The target is a peptide ABC transporter permease from Erythrobacteraceae, or possibly one domain of it. Its binding site combines an exposed strand with neighbouring helices, and the binder is a 118-residue nanobody.

Target sequence: MQTAPLDNVVHANLRLRRAYGPQYGDPAGQVEILLPEIAQVQREFPILFTRDADGAAVPIAILGLEPHESLFARDDYWDARYVPALMQKGPFLLGKSDSDDPAVHIILDHPKVTEDEQASDALFLKHGGHAPALESALESLRMIHSSLQSTRQMARALDEAGLIQPLSLNVQVSDTKAIKFDNFHAIMPEALRRLENAKLGELNQQGFLQSAILIAHSLGNMNDLVRRKRMHED

Starting nanobody: QVQLVESGGGLVQPGGSLRLSCAASGFTVGDNAMTWVRQAPGKGPEWIAVIFGGVTMTRTDSTKGRFTISRDNAKNTLYLQMTSLKPEDTALYYCAKLNGNGLGDQYRGPGTQVTVSS

In silico complex, binder last:
Amino acid sequence: MQTAPLDNVVHANLRLRRAYGPQYGDPAGQVEILLPEIAQVQREFPILFTRDADGAAVPIAILGLEPHESLFARDDYWDARYVPALMQKGPFLLGKSDSDDPAVHIILDHPKVTEDEQASDALFLKHGGHAPALESALESLRMIHSSLQSTRQMARALDEAGLIQPLSLNVQVSDTKAIKFDNFHAIMPEALRRLENAKLGELNQQGFLQSAILIAHSLGNMNDLVRRKRMHED
Amino acid sequence: QVQLVESGGGLVQPGGSLRLSCAASGFTVGDNAMTWVRQAPGKGPEWIAVIFGGVTMTRTDSTKGRFTISRDNAKNTLYLQMTSLKPEDTALYYCAKLNGNGLGDQYRGPGTQVTVSS
């Protein structure tokens, strides 16, 4: 991985490829999501949780029913209205700088970085300002950075309330093949019904009750994943 | 009109097995997300499992792999196979049709009582 501080002179000719899929460095199977994007993600993707090494719940969107699968990436385009922030940020990272604020870095060998003008967008305008594609990616990068802690706080609050419950996911791929996943947790609507009034009020004042309801409702999107999977197998 | 009717409950000794049935009318079980939920006396509802298409999701903390959701589309019927039953499984068990976005049960049956006792 070759990274450098993003520079409008050194990188003036770099462009961002208009393409999606694992072959372009995008997540497959699942992607971590942030609190501010839950409402957009909920509309199209199932939202579940995994656990990190410390046991903390991590909200994720399901992109495929197999680990390296992306059921929304089609012929290089993204077949959904919303692009999750960890995909939209593209090849950009926050890295070290001499100031108190982290500096933007670019992964120079990233599959979306190109100088080819075909099917790509400029990073910089002729005068050195940010082109729209760069500005959009940087907005996603800033959202990720600014919302990491609030997302962790939400997940912890929901978990401590007993809402995040472990499940086994079984996907029947064919008459003779099924795939089983044991590492996911979910919020089910019935768990919300068991909240005591004081806990309900507390979560609502933090803004986390809205998130819990949206996450629980996102599970209806599993129907679309199964439909997409069947079309893939045909 | 949508209707769901559960059956197959009863009194069973610890370690026993039961298969619960949920007969559906007014809609097609195979085209919908279907769930089993239980409610013990004095407690809120506890989801057990969800099935739709070729996908099942089963909670693993309270049931510990002992319960299996399935369906028979030709009979328009949902099933819950329960094994190695324990006294803490004593509850009213009901099936429900989830709405398109997974918001709570819009339609549920009256339930079938499962009592696990010596």

Numbering is sequential along each chain and follows no antibody scheme. The nanobody's CDR2 and adjoining framework pair backbone to backbone with the target strand from P166 to Q172. Other framework residues cover target M188, E190 and R193, while CDR3 reaches target H217. Structures and binding effects alike are computed, so experiments might show something different.

## F52Y and R59Y

In the starting nanobody, F52 rests against target M222 and N223, and R59 lies near the similarly charged target R194. Should both become tyrosine, the target is predicted to be held far more weakly, so neither mutation is kept.

Binder Y52 moves to target L219 and Y59 meets target M188, while the framework loses hydrogen bonds to target Q165 and R194. That disturbance may explain the loss, but neither tyrosine can be blamed individually.

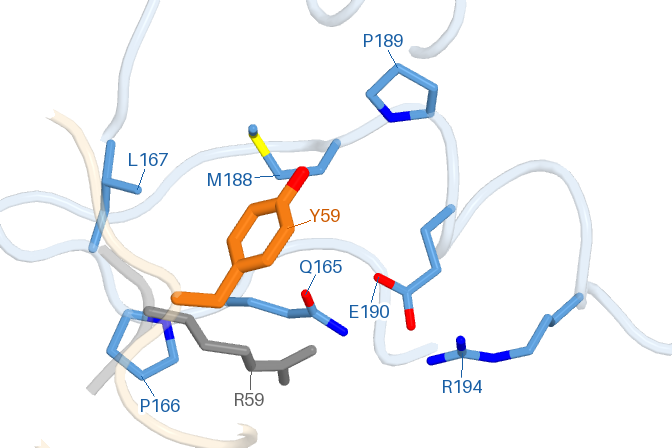
R59Y near target Q165, M188 and R194, with the old side chain gray, the new one orange and target residues blue. Throughout, dashed lines are the polar contacts of just the one model drawn; the text counts only contacts that most of the models share.

## F52V

Valine alone replaces the CDR2 ring lying against target M222 and N223. The modelled grip of this variant neither tightens nor loosens appreciably, and the start remains the working design.

Binder V52 keeps both partners, which suggests that this spot does not need an aromatic ring.

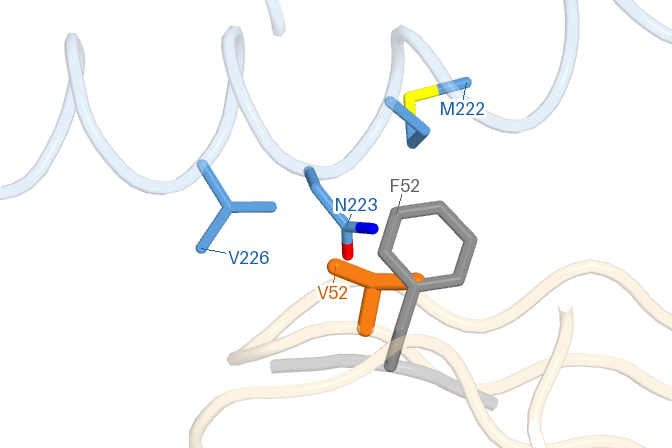
F52V beside target M222, N223 and V226.

## R59D

This CDR2 mutation reverses the charge next to target R194. When it is introduced, the predicted complex is much weaker, and arginine stays.

Binder D59 hydrogen-bonds to target Q165 but forms no salt bridge with R194. Removing an apparent repulsion ought to help, so the contacts leave this loss unexplained.

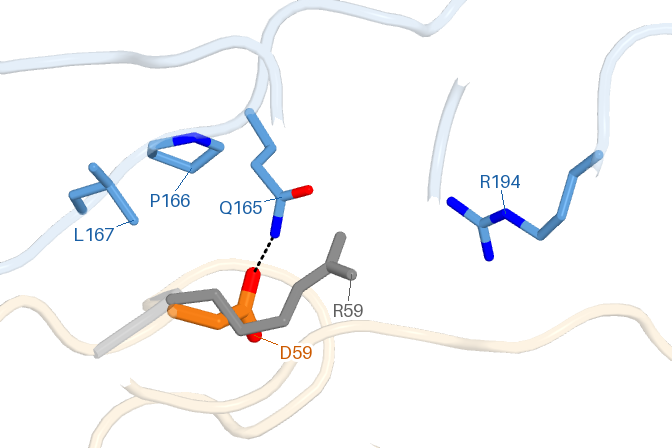
R59D beside target Q165, P166, L167 and R194.

## V50Y and V55N

In CDR2, V50 touches target M188, and V55 sits among target L169, V171 and V226. Bearing both mutations, the nanobody is expected to bind far less strongly, and the pair is dropped.

Binder Y50 still meets target M188, while N55 touches target V171 and M222 and hydrogen-bonds to N223. A polar amide may suit this greasy patch poorly, or the tyrosine may crowd its neighbours.

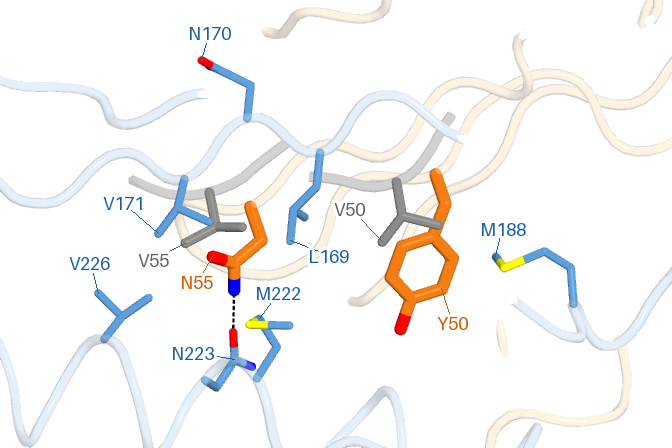
V50Y and V55N among target L169, V171, M188, M222 and N223.

## M57Y and L103K

Binder M57 lies on target L167 and L169, while L103 in CDR3 touches target H217 and makes a backbone hydrogen bond to it. Should these mutations be adopted, the computed hold on the target will be far weaker, so both are set aside.

The nanobody shifts: its Y57 reaches target M188 and L219, and its K103 finds no lasting partner. Either the bulkier ring or the exchange of a hydrophobic side chain for a charged one could be responsible.

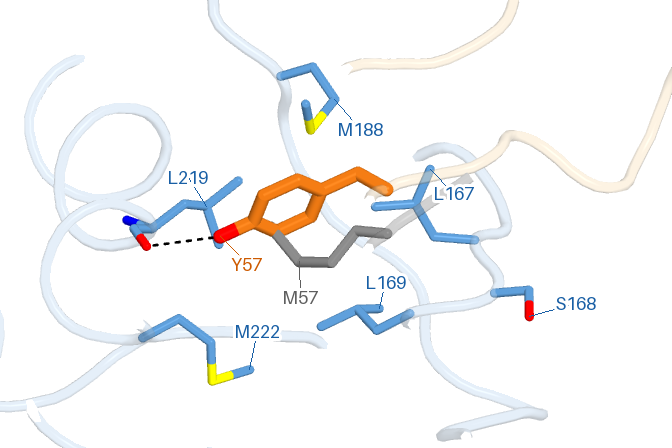
M57Y among target L167, L169, M188 and L219.

## R59E and L103K

Glutamate replaces the arginine near target R194, and lysine again replaces the leucine on target H217. The predicted grip loosens, leaving the working design unchanged.

Binder E59 only grazes target Q165 to L167, and K103 again has no stable contact. Their effects cannot be separated, although neither acid tried at position 59 pairs with target R194.

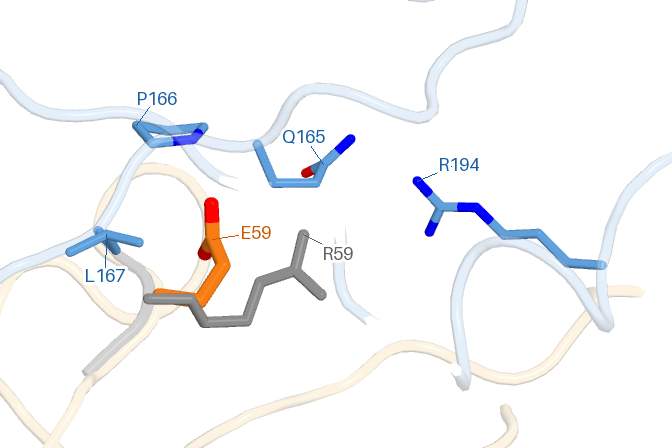
R59E beside target Q165, P166, L167 and R194.

## F52M

Methionine replaces the phenylalanine against target M222 and N223. When it is introduced, the modelled complex is tighter, and this variant becomes the working design.

Binder M52 touches target L219 and N223. Its long, flexible side chain probably fits the helix surface better than a rigid ring or a short valine.

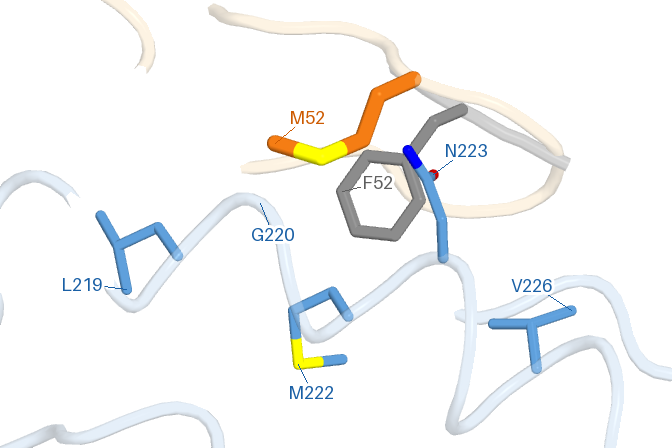
F52M beside target L219, G220, M222 and N223.

## G104V

G104 in CDR3 only brushes target H217. Bearing valine there, the nanobody is predicted to bind with about the same strength, so glycine stays.

Binder V104 settles against target H217, but binder M57 loses contact with target L219. The gain and loss may offset each other.

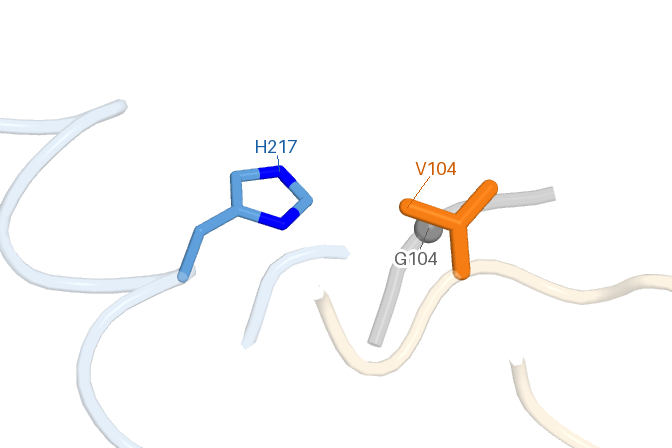
G104V beside target H217.

## G102T

G102, also in CDR3, makes glancing contact with target P189. Should threonine be adopted, the target is expected to be held about equally tightly, and the working design stands.

Binder T102 merely skims target H217, apparently adding too little contact to matter.

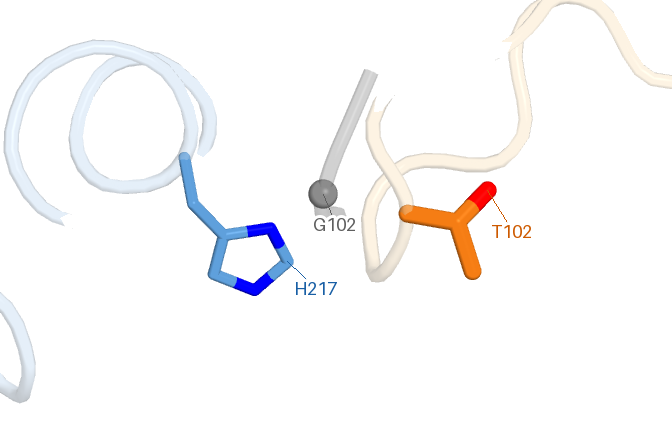
G102T near target H217, with the old binder laid onto the new pose.

## M52L and G54L

Binder M52 touches target L219 and N223, and G54 shares a backbone hydrogen bond with target Q172. The computed grip of the double leucine variant is essentially unchanged, and it is not carried forward.

Binder L54 keeps the backbone bond and adds packing against target Q172, V226 and R230, while L52 gives up target L219. The two changes may cancel, or both may matter little.

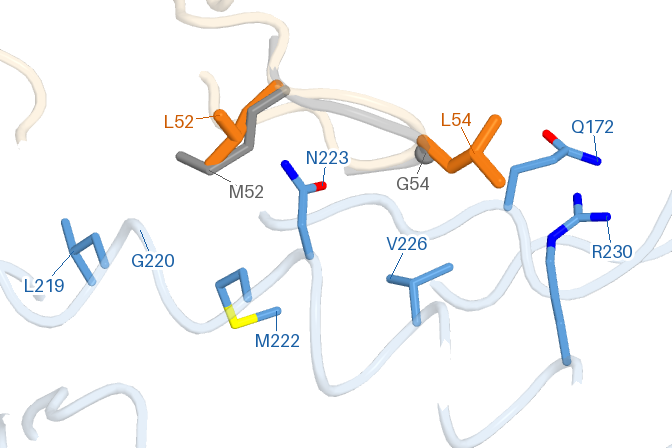
M52L and G54L among target Q172, L219, N223, V226 and R230.

## T58V

T58 in CDR2 pairs through its backbone with target S168. When valine is introduced, the predicted complex is much the same, so threonine remains.

The backbone bond survives, suggesting that the threonine hydroxyl contributes little.

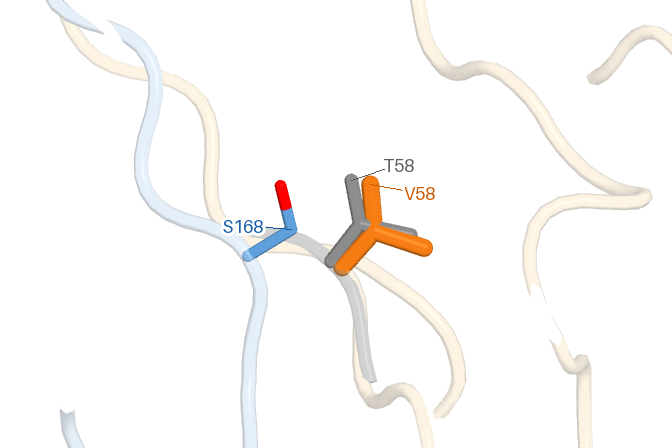
T58V beside target S168.

## N101K and D105R

In the working design's CDR3, N101 lightly touches target H217 and G220, and D105 only just reaches target R193. Bearing both mutations, the nanobody binds more strongly in the model, and the pair joins F52M in the working design.

Binder K101 skirts target H217, G220 and N221, while R105 sits near the like charge of target R193. These contacts do not explain the gain. It may be indirect, since binder P45 gains packing against target R193, as does binder M52 against target G220 and M222.

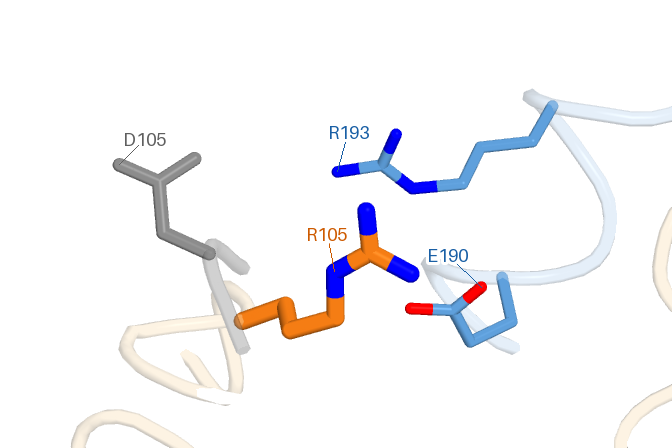
D105R near target E190 and R193.

## G102S and R105M

Binder G102 now makes a backbone hydrogen bond to target H217, and R105 neighbours target R193. Should serine and methionine replace them, the predicted hold will be about as tight, so neither is kept.

Binder S102 retains the bond and adds packing on target H217, while M105 scarcely reaches target E190. A positive charge at 105 thus seems dispensable, unless the serine compensates for its loss.

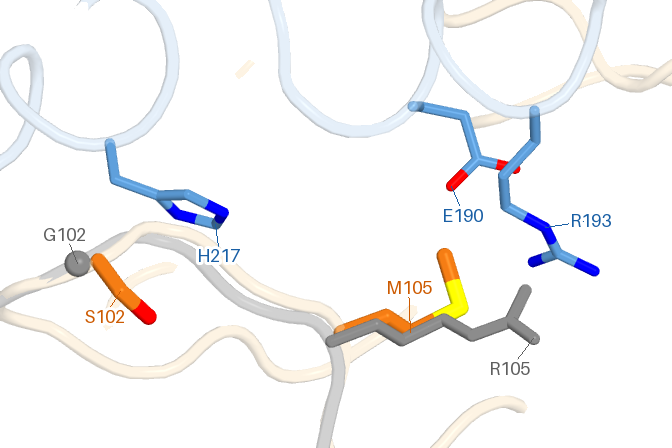
G102S and R105M near target E190, R193 and H217.

## G104V alongside K101 and R105

Valine is tried again at binder G104, which still only brushes target H217. The modelled grip neither tightens nor loosens noticeably, and the working design stays as it is.

Binder V104 leans on target H217, and L103 gains target P189. This added packing appears insufficient by itself.

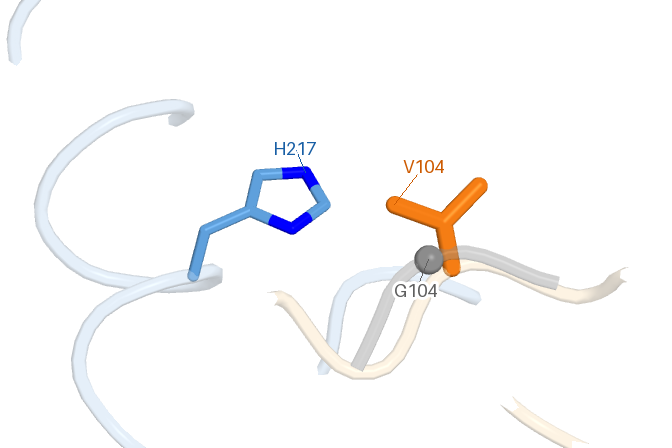
G104V next to target H217.

## T56L

T56 in CDR2 pairs backbone to backbone with target N170. When leucine is introduced, the computed complex is far weaker, and threonine is retained.

Binder L56 bonds to the backbone of target Q172 instead, and framework contacts with target E190, R193 and R194 are lost. The strand pairing seems to slip, perhaps because β-branched threonine favors an extended backbone more than leucine does.

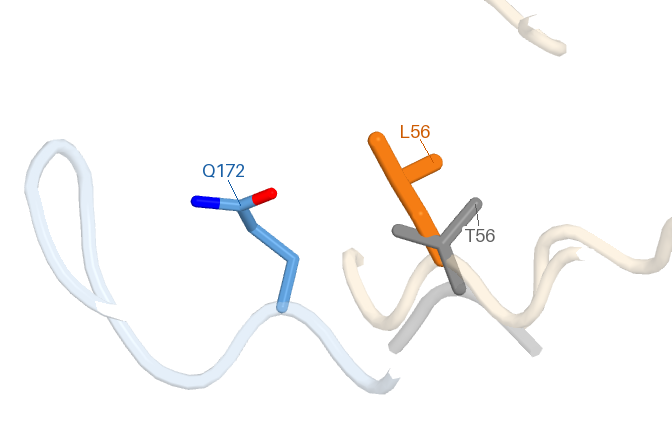
T56L near target Q172, with the old binder laid onto the new pose.

## G102T and G104V

Both CDR3 glycines face target H217, G102 through a backbone hydrogen bond and G104 through a faint contact. Bearing the two mutations, the nanobody is predicted to bind more strongly, and both are carried forward.

Binder T102 and V104 press against target H217, while binder L103 and V104 cover target P189. G104V alone makes little difference in this background, and the same holds for G102T in an earlier one. The gain therefore seems to depend on context, possibly because two branched residues together stiffen the loop against the target.

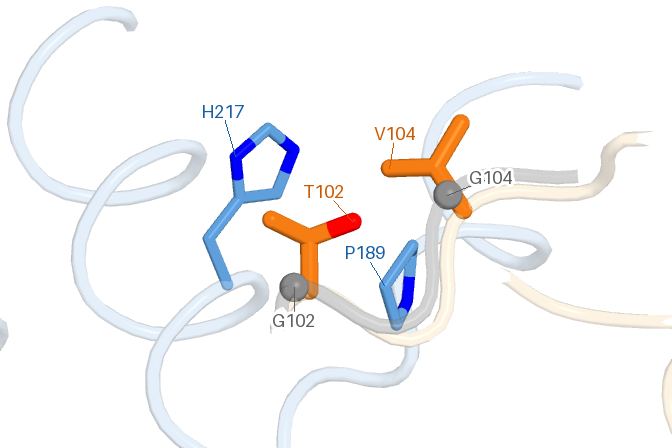
G102T and G104V beside target P189 and H217.

## The resulting design

The best design overall carries F52M, N101K, G102T, G104V and D105R. It is predicted to bind far more strongly than the start, and its interface is modelled with confidence.

Final sequence: QVQLVESGGGLVQPGGSLRLSCAASGFTVGDNAMTWVRQAPGKGPEWIAVIMGGVTMTRTDSTKGRFTISRDNAKNTLYLQMTSLKPEDTALYYCAKLNGKTLVRQYRGPGTQVTVSS

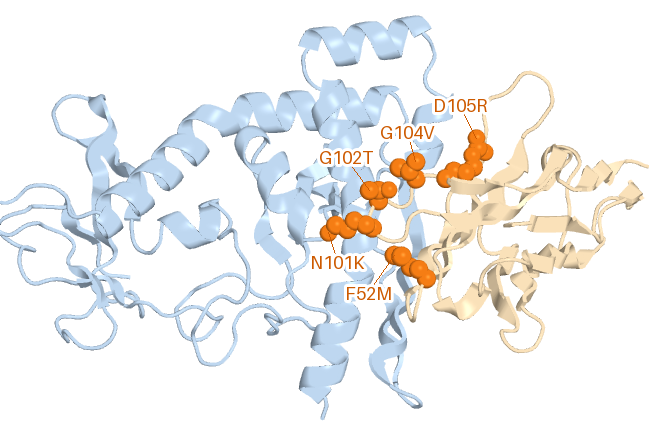
The final complex, with the target pale blue, the binder pale orange and side chains that differ from the start as orange spheres.

The predictions favor a binder whose residues 54, 56, 58 and 60 pair with the backbone of target Q172, N170, S168 and P166, respectively. Position 58 accepts valine, but 56 is best left as threonine. Nearby, binder W47, V50, V55 and M57 cover hydrophobic target residues, and flexible methionine suits position 52 better than phenylalanine. Framework V37, P45 and Y94 meet target E190.

In CDR3, the predictions favor T102, L103 and V104 packed around target P189, H217 and L219. In the final model, binder K101 hydrogen-bonds to target R43, G220 and N221, and binder R105 forms a salt bridge with target E190, although neither mutation is tested alone.

The clearest mutations to avoid are R59D and T56L. Tyrosine at binder position 50, 52, 57 or 59, asparagine at 55, glutamate at 59 and lysine at 103 also accompany weaker predicted binding, though that evidence comes only from paired mutations.